Shaping an antibody Fv against a bacterial gamma-glutamylcyclotransferase

An arginine on a loop of the target lies where both halves of the antibody meet it, hydrogen bonding to the backbone of both CDR-H3 and CDR-L3. The target is a putative gamma-glutamylcyclotransferase from bacteria, and the binder is an Fv made of VH and VL domains. All structures and outcomes here are computed predictions rather than measurements, and real binding may differ.

Target sequence: MERLFVYGTLAPGRSNHYVLEDISGNWEAATLTAYMLDEGWGLEQGFPGIVPSDEGKEVRGSVFSSDHLSEYWSMIDEFEGSDYQRVLVQVRIESDEVIEAYVYALAT

Starting design: VH: QITLKESGPTLVKPTQTLTLTCTFSGFSLTGNHIELSWIRQPPGKALEWLASIDARDRQFYNPSLKSRLTVTKDTSKNQVVLTMTNMDPVDTATYYCARLSDDTFLYWGQGTLVTVSS VL: DIQMTQSPSSLSTSVGDRVTITCRASQDIRFMLAWYQQKPGKAPKLLIYDIDDLQSGVASRFSGSGSGTDFTFTISSLQPEDVATYFCQQGSNVPSTFGQGTKLEIK

Backbone model:
């Protein structure tokens, strides 16, 4: 079972959700602590995204959990491109439990 | 600094085709989480989303207007172009270019008023 | 498409008063609700995203609350510069949609 935290357009109902649509799994609400970089500053100016950090703010999103993500990571990595890097982070789900999930963060 | 600016005619006759250009700077339309949108506002009325285009040339259209709208981009010029056919006086509005980032429109152009009249 | 319905359509009140505007979505939009301010002849300005997060540079008298389908925008103490039209926007589903707006005036 692997997990992906999504805070943007990959979420259900959003414009890029088609990337994940064929992958069987479950969605649940979650939060991640990160800096949000989409206004005038960032590691790569003009690119929206996050940088995980204990000193950031709470970012709302969703966690996708699937036994099949390992088969698709290469495709999702290619979709996100070199401006983003997949990293392992801690996220909080609605039960207040902290779980591990991958997230596509701004590459350094 | 991120900027967007609308350009095109300010007066159009009924039945003509409107072509508007959004010229942007301060970012590239290369991120998979960025869309450029066209949003209009008739005088004194609500905003109405018209169309969006993303980095992969996917186009999204308001279903009620889809048959009249085309959105394209020219990446070499940092431009997005909206075409709207068969203009009518009810289409008189201020037309905005805006950037969708995640789920909100933080960056807007100043807008251009387009009047449709004989 | 998700319809966004605001109440009231207009409001006239005094400087220093608390202002409350509501927005209802026709279906669950999770947390993906934003509030904008628009002054005559100007582009909209984002005030609040994700229900209750203030955009950078926005005064602390502005706040949001709600969940699911029912959302509230509040100005804790109305200032003269807050005369504007305010509207909500959902970003949960494509196409993104807007409330019809609430025109706020000072008596």
């Amino acid at each position: 079972m692997e997990r992906l935290f999504v805070y943007g357009t990959l979420a259900p109902g959003r414009s890029n959700h088609y990337v994940l649509e064929d992958i069987s799994g479950n969605w649940e609400a979650a939060t991640l602590t990160a800096y949000m970089l989409d206004e005038g500053w960032g590691l790569e100016q003009g690119f929206p995204g996050i940088v995980p950090s204990d000193e950031g703010k709470e970012v709302r999103g969703s966690v996708f959990s699937s036994d099949h993500l390992s088969e698709y990571w290469s495709m999702i990595d290619e979709f996100e491109g070199s401006d983003y890097q997949r990293v392992l982070v801690q996220v909080r789900i609605e039960s207040d439990e902290v779980i591990e999930a991958y997230v596509y963060a701004l590459a350094t | 600094q991120i900027t967007l600016k609308e350009s095109g005619p300010t007066l159009v006759k009924p039945t003509q085709t409107l072509t508007l250009t959004c010229t942007f700077s301060g970012f590239s339309l290369t991120g998979n989480h960025i869309e450029l949108s066209w949003i209009r506002q008739p005088p004194g009325k609500a905003l109405e989303w018209l169309a969006s285009i993303d980095a992969r040339d996917r186009q999204f259209y308001n279903p009620s207007l889809k048959s009249r709208l085309t959105v394209t981009k020219d990446t070499s010029k940092n431009q997005v172009v909206l075409t709207m056919t068969n203009m009518d006086p009810v289409d008189t509005a201020t037309y905005y270019c805006a950037r969708l980032s995640d789920d909100t429109f933080l960056y807007w152009g100043q807008g251009t008023l387009v009047t449709v009249s004989s | 498409d998700i319809q966004m319905t605001q109440s009231p359509s207009s409001l006239s009140t005094s400087v220093g008063d608390r202002v409350t505007i509501t927005c209802r979505a026709s279906q669950d939009i999770r947390f993906m609700l934003a509030w904008y301010q628009q002054k005559p002849g100007k582009a909209p300005k984002l005030l609040i995203y994700d229900i209750d997060d203030l955009q950078s540079g926005v005064a602390s008298r502005f706040s949001g609350s709600g969940s699911g389908t029912d959302f509230t925008f509040t100005i804790s103490s109305l200032q003269p510069e807050d005369v504007a039209t305010y509207f909500c926007q959902q970003g949960s589903n494509v196409p993104s949609t807007f409330g019809q707006g609430t025109k706020l005036e000072i008596k």

Numbering is sequential along each chain and follows no antibody scheme. Binder residues are marked VH or VL, and all others belong to the target. Each round mutates the template, meaning the best design so far, and is compared with it.

Round 1 changes VH glutamate 35 to threonine in CDR-H1, where the glutamate hydrogen bonds to target Ser15. Predicted binding under this mutation is impaired, and the starting design remains the template. The variant cannot be placed reliably on the target, but threonine is probably too short to reach the serine.

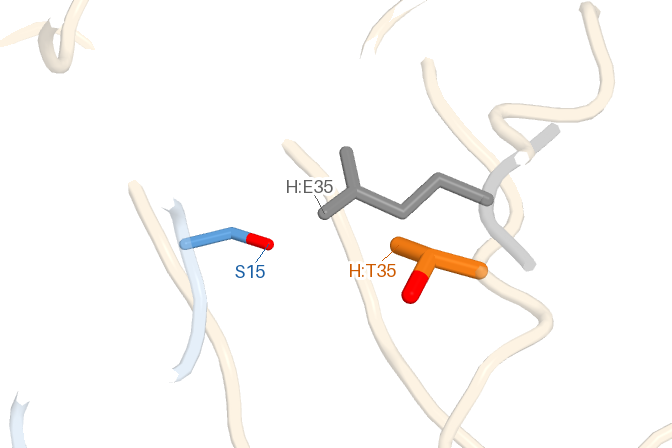
VH glutamate 35 to threonine beside Ser15, with the old side chain gray, the new one orange and target residues blue. Only one of the repeated predictions is pictured each time, with dashes for its possible hydrogen bonds; the text follows the consensus of the predictions, so the two can differ.

Round 2 changes VL phenylalanine 31 to glutamate and VL glycine 91 to glutamate. The CDR-L1 phenylalanine rests against target Arg60 and Gly61, while the backbone of the CDR-L3 glycine bonds to Arg14. Of template and variant, the better predicted binder is the template, by a wide margin. No dependable structure emerges. Although acids near arginines look attractive, losing the ring or crowding the glycine site may outweigh any attraction.

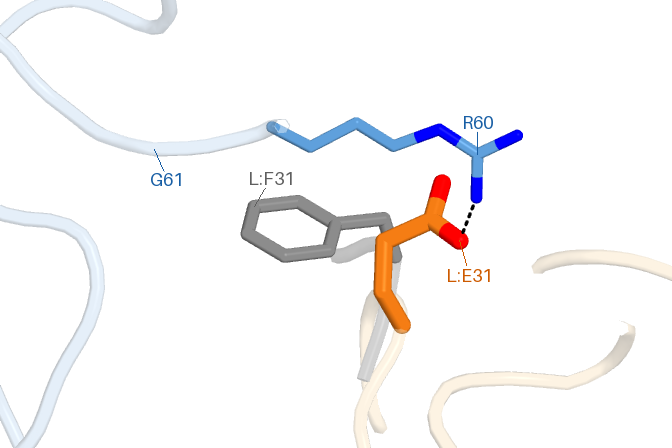
VL phenylalanine 31 to glutamate, with target Arg60 and Gly61.

Round 3 changes VH histidine 33 to threonine and VL valine 94 to serine. The histidine, in CDR-H1, hydrogen bonds to target Thr9 and Glu80 and touches Tyr84. The valine, in CDR-L3, lies against Arg14 and Ser15 and bonds backbone to backbone with Gly13. The mutant's computed binding is greatly diminished, and its position on the target is uncertain. Both replacements are smaller, so lost packing is plausible at either site.

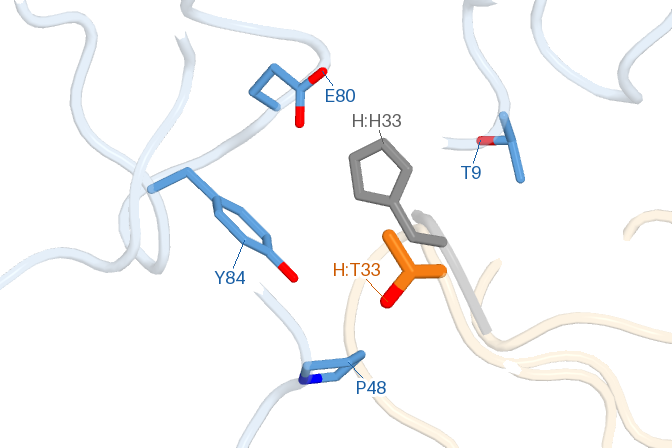
VH histidine 33 to threonine, with target Thr9, Pro48, Glu80 and Tyr84.

Round 4 changes VH glycine 26 to arginine, at a CDR-H1 position that only grazes target Gly46. Given this mutation, we expect essentially unaltered binding, and the template stays. The arginine merely brushes Glu44 and Gly46, and contacts gained elsewhere with Asp38 and Glu39 bring no evident benefit. This edge position seems to have room to spare.

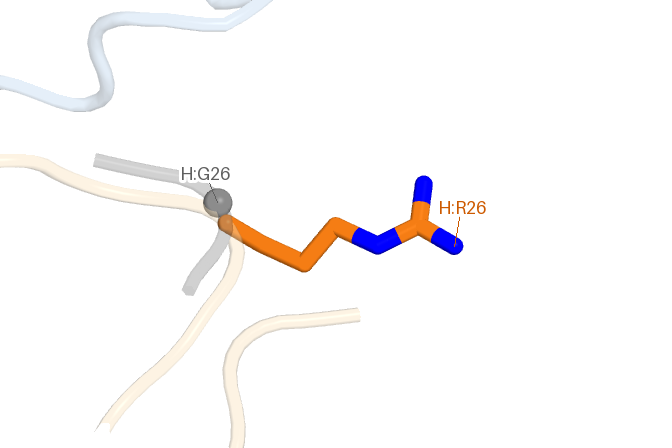
VH glycine 26 to arginine, with no target residue near enough to draw.

Round 5 changes VH phenylalanine 60 to threonine and VL tyrosine 49 to glutamine. The CDR-H2 phenylalanine covers target Ser15, and the framework tyrosine hydrogen bonds to Lys57. If we introduce both, what we see is looser predicted binding. With no trustworthy arrangement of the complex, we can only suspect that one or both rings supply useful surface.

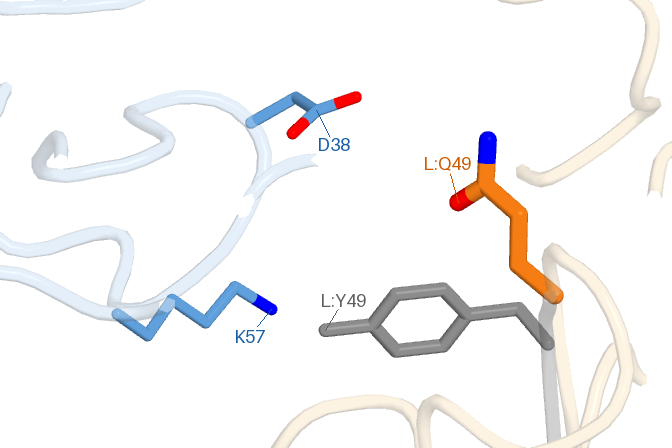
VL tyrosine 49 to glutamine, with target Asp38 and Lys57.

Round 6 changes VH arginine 58 to histidine and VH phenylalanine 60 to methionine, both in CDR-H2. The arginine hydrogen bonds to target Asn16 and the Ser15 backbone and leans on Tyr18, while the phenylalanine touches Ser15. Following these mutations, the target is predicted to be bound better, and the variant becomes the template.

Histidine keeps the Tyr18 packing without the hydrogen bonds, and methionine keeps the Ser15 contact. Elsewhere VH Arg99 gains a salt bridge to Glu39, while CDR-H1 loses bonds to Asn16 and Thr9. A compact ring may suit Tyr18, though this round cannot separate the two mutations.

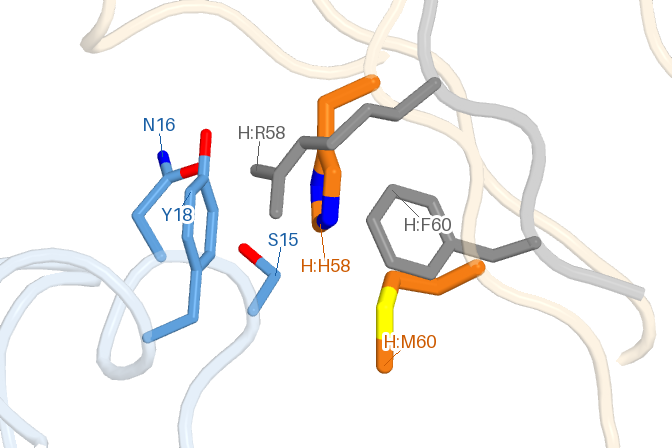
VH arginine 58 to histidine and phenylalanine 60 to methionine, with target Ser15, Asn16 and Tyr18.

Round 7 changes VL serine 96 to threonine, at a CDR-L3 position with no lasting target contact. Modelled binding under this mutation is preserved, and the template keeps its serine. Threonine does not engage the target either. The VH Arg99 salt bridge disappears, which suggests that it contributes little.

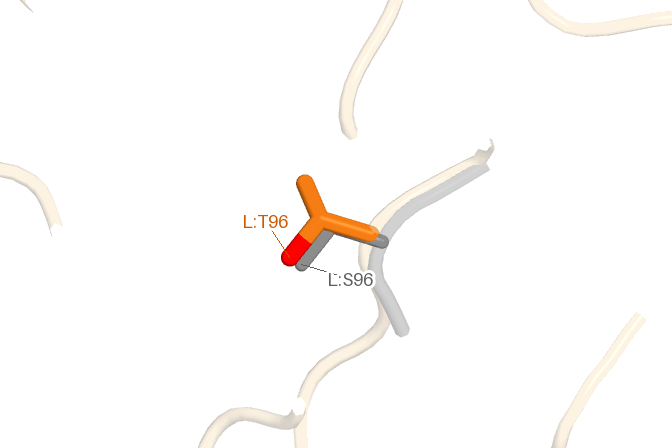
VL serine 96 to threonine, with no target residue near enough to draw.

Round 8 changes VL arginine 30 to tyrosine and VL asparagine 93 to isoleucine. The CDR-L1 arginine bonds to the backbone of target Pro12, and the CDR-L3 asparagine skims Gly13. Of the two designs, the template is expected to bind far better. The variant finds no convincing placement. Losing the bond to Pro12 is a reasonable explanation, but the isoleucine could also be responsible.

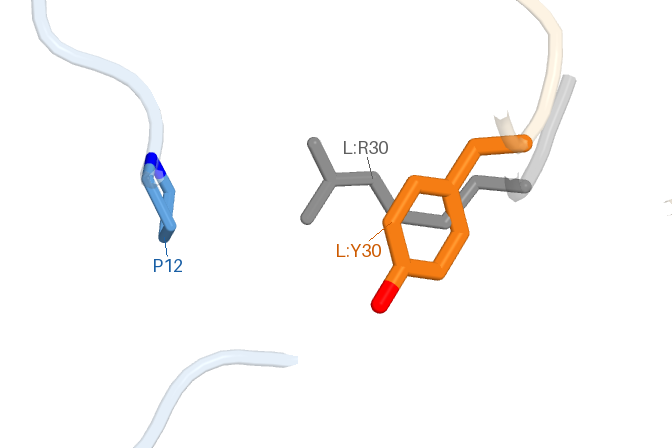
VL arginine 30 to tyrosine, with target Pro12.

Round 9 changes VH glycine 31 to asparagine and VH asparagine 32 to threonine in CDR-H1. The glycine hardly reaches target Phe47, while the original asparagine touches Phe79 and bonds to its backbone. The mutant's predicted binding is enhanced, and both mutations enter the template.

VH Asn31 now lies against Phe47 and Tyr84 and hydrogen bonds to Asp83 and Tyr84. VH Thr32 bonds to the Glu80 backbone, and the VH Arg99 salt bridge is lost. Filling empty space with an amide that both packs and bonds probably helps, although neither mutation is tested alone.

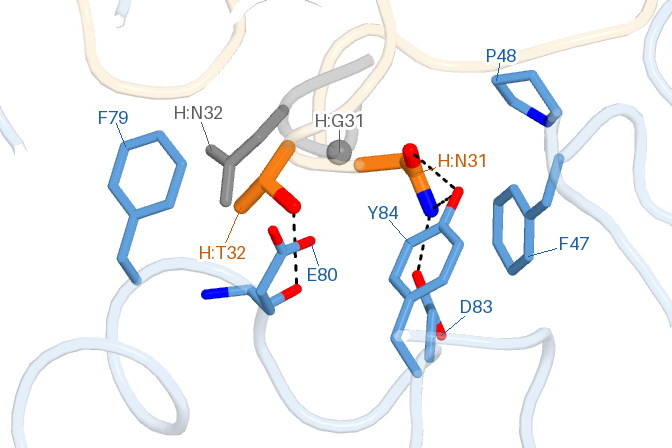
VH glycine 31 to asparagine and asparagine 32 to threonine, with target Phe47, Phe79, Glu80, Asp83 and Tyr84.

Round 10 changes VH histidine 58 to alanine, where the ring sits against target Tyr18. Given this mutation, we expect diminished binding. Alanine makes no persistent contact, so the packing on Tyr18 appears to matter.

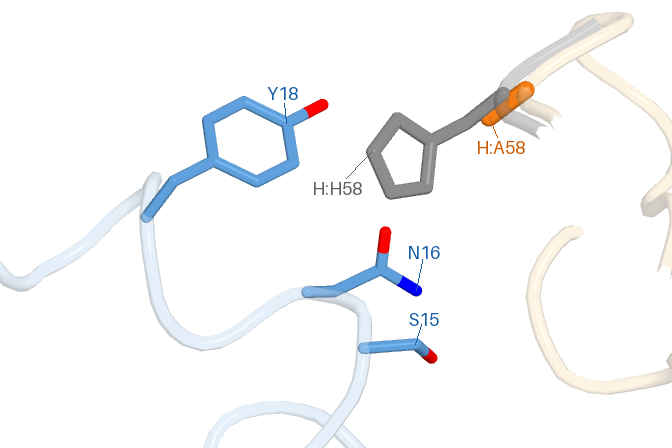
VH histidine 58 to alanine, with target Ser15, Asn16 and Tyr18.

Round 11 changes VH serine 101 to lysine in CDR-H3, where the serine hydrogen bonds to target Asp38. If we introduce the lysine, we see much looser binding in the prediction. Yet it forms a salt bridge with Asp38, VH Arg99 pairs with Glu39, and VH Asp103 meets Arg14, while VL Tyr49 loses its bond to Lys57. These contacts do not explain so large a drop. Perhaps a long, charged side chain is costly to bury here.

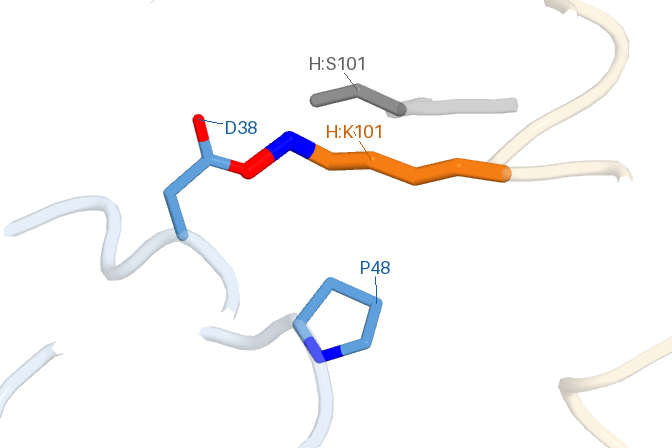
VH serine 101 to lysine, with target Asp38 and Pro48.

Round 12 changes VH histidine 58 to arginine, returning the starting residue to the contact with target Tyr18. Following this mutation, the target is expected to be bound worse than by the template. Arginine still touches Tyr18 and recovers its bond to the Ser15 backbone. CDR-H1 regains bonds to Asn16 and Thr9, but VH Thr32 loses its bond to Glu80. Since histidine outranks both alanine and arginine, it may offer the needed packing without the cost of confining a flexible, charged chain.

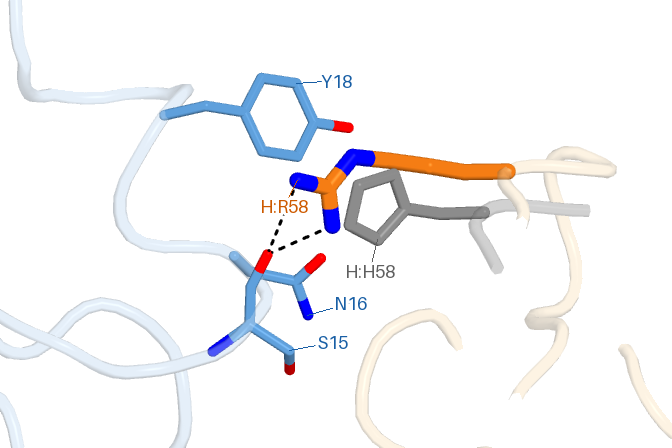
VH histidine 58 to arginine, with target Ser15, Asn16 and Tyr18.

Round 13 changes VH isoleucine 34 to leucine and VL valine 94 to phenylalanine. The CDR-H1 isoleucine contacts target Pro48, and the valine fits against Arg14 and Ser15 while bonding to Gly13 through the backbone. Computed binding under these mutations is severely impaired. Leucine shifts to Phe47, and phenylalanine keeps the backbone bond but loses the packing. VH Thr32 and VH Ser101 also lose their bonds to Glu80 and Asp38. Either site may need its beta-branched shape more than hydrophobicity as such.

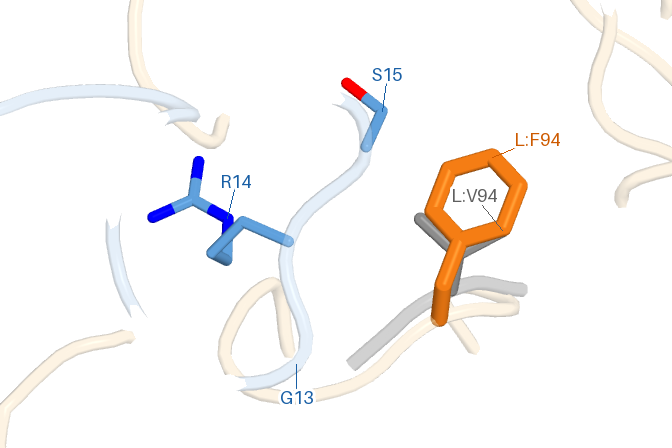
VL valine 94 to phenylalanine, with target Gly13, Arg14 and Ser15.

Round 14 changes VH histidine 58 to arginine and VH serine 101 to threonine, residues that contact target Tyr18 and Asp38 respectively. Between template and variant, the prediction prefers the template. Arginine again meets Tyr18 and the Ser15 backbone, while threonine trades the Asp38 hydrogen bond for contact with Pro48. Arginine alone is already unfavorable, so the threonine's share is unclear.

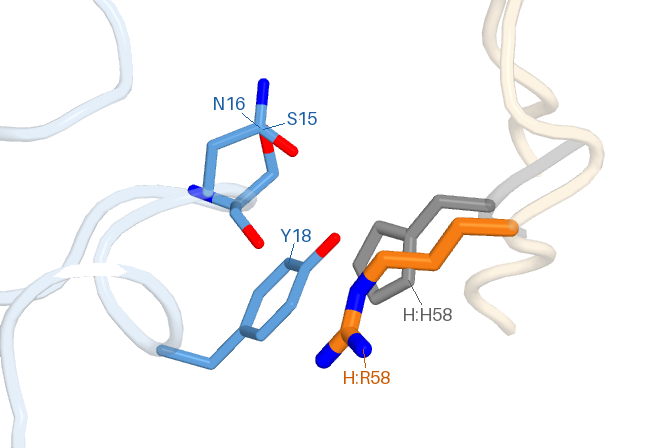
VH histidine 58 to arginine, beside target Ser15, Asn16 and Tyr18.

Round 15 changes VH asparagine 31 to lysine and VH arginine 56 to phenylalanine. The asparagine engages target Phe47, Asp83 and Tyr84, and the CDR-H2 arginine lies on Phe79. This mutant's modelled binding is sharply diminished. Phenylalanine retains the Phe79 contact, whereas lysine keeps only a salt bridge to Asp83. The links from VH Ser101 to Asp38 and VL Asp53 to Arg60 also go. A charge pair may be a poor substitute for the amide's close fit, though either mutation could contribute.

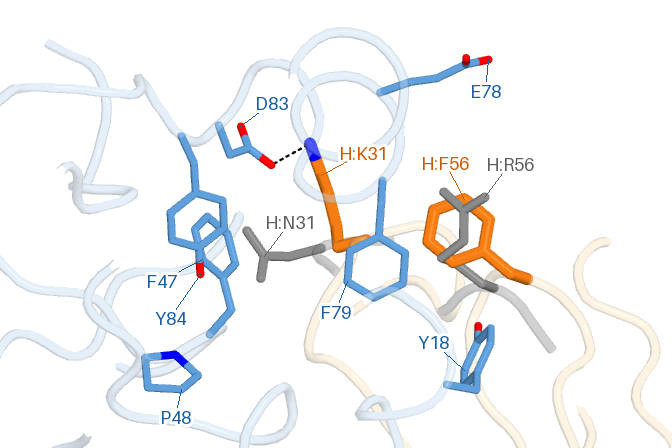
VH asparagine 31 to lysine and arginine 56 to phenylalanine, with target Phe47, Glu78, Phe79, Asp83 and Tyr84.

Round 16 changes VH histidine 58 to arginine and VL serine 92 to alanine. The histidine rests on target Tyr18, and the CDR-L3 serine lightly brushes Pro12, Gly13 and Arg14. Given this pair, we expect weaker binding. Alanine stays as marginal as serine and arginine repeats its earlier contacts, while VL Val94 loses its packing on Arg14 and Ser15. The arginine may be enough to account for the decline.

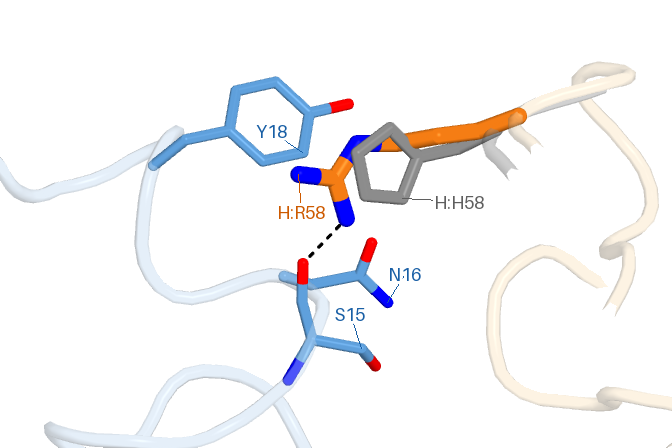
VH histidine 58 to arginine, near target Ser15, Asn16 and Tyr18.

Round 17 changes VH aspartate 102 to phenylalanine in CDR-H3. The aspartate bonds to target Arg14 through its backbone, and in the starting design it lies near Asp38. If we introduce the phenylalanine, we see much tighter predicted binding, and the variant becomes the template.

The backbone bond survives, and the ring settles among Tyr7, Met36, Asp38, Pro48 and Gly49. Other contacts shift, with VH Tyr107 gaining a bond to Asp38 and VL Tyr49 losing its bond to Lys57. The likely reason for the gain is that phenylalanine fills a largely nonpolar pocket while removing a negative charge from beside a target acid.

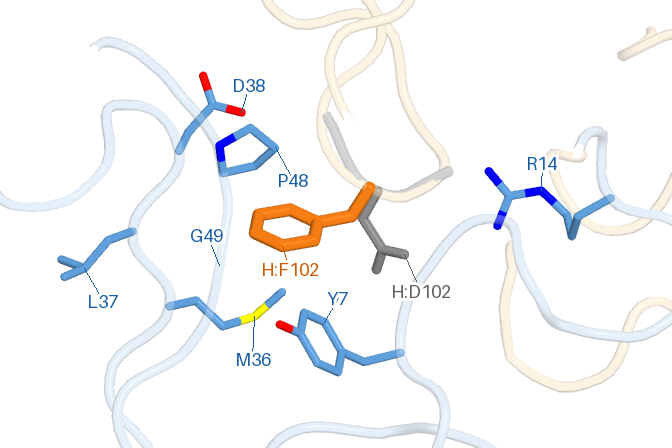
VH aspartate 102 to phenylalanine, with target Tyr7, Arg14, Met36, Asp38, Pro48 and Gly49.

This variant is the best of the series, with a confidently modelled interface and predicted binding far better than at the start. It carries VH Asn31, Thr32, His58, Met60 and Phe102, with VL unchanged.

Final design: VH: QITLKESGPTLVKPTQTLTLTCTFSGFSLTNTHIELSWIRQPPGKALEWLASIDARDHQMYNPSLKSRLTVTKDTSKNQVVLTMTNMDPVDTATYYCARLSFDTFLYWGQGTLVTVSS VL: DIQMTQSPSSLSTSVGDRVTITCRASQDIRFMLAWYQQKPGKAPKLLIYDIDDLQSGVASRFSGSGSGTDFTFTISSLQPEDVATYFCQQGSNVPSTFGQGTKLEIK

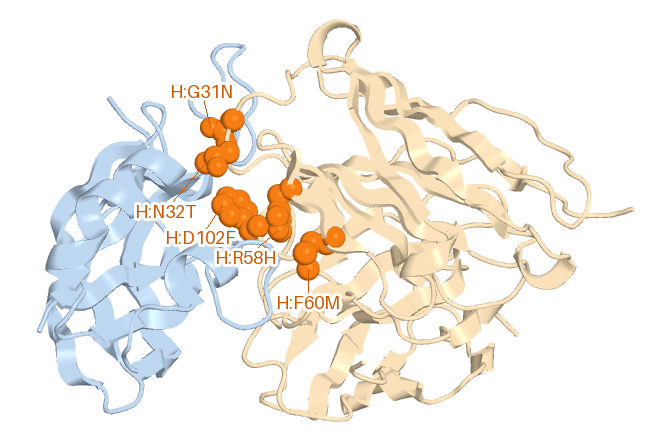
The final complex, with the target pale blue, the binder pale orange and side chains that differ from the start as orange spheres.

Against this target, the predictions most clearly favor an aromatic ring at VH 102, in the pocket by Tyr7, Met36 and Pro48, and a compact histidine at VH 58 against Tyr18. In CDR-H1 they favor VH Asn31 together with VH Thr32, facing the patch of Phe47, Glu80, Asp83 and Tyr84, and a glutamate at VH 35 that reaches Ser15. At VH 101 they favor a small hydrogen bonding partner for Asp38.

Paired mutations give less certain support for keeping VH His33 and Ile34, along with VL Arg30, Gly91 and Val94 around the Arg14 loop and VL Phe31 against Arg60. VL Asp52 and Asp53 complement the basic patch of Lys57 and Arg60, though they are untested. The predictions discourage long, positive side chains at VH 58 and 101, and possibly VH 31, even where these form a salt bridge or extra hydrogen bonds. Overall, they favor side chains that fit the shape of the site over those that merely match its charge.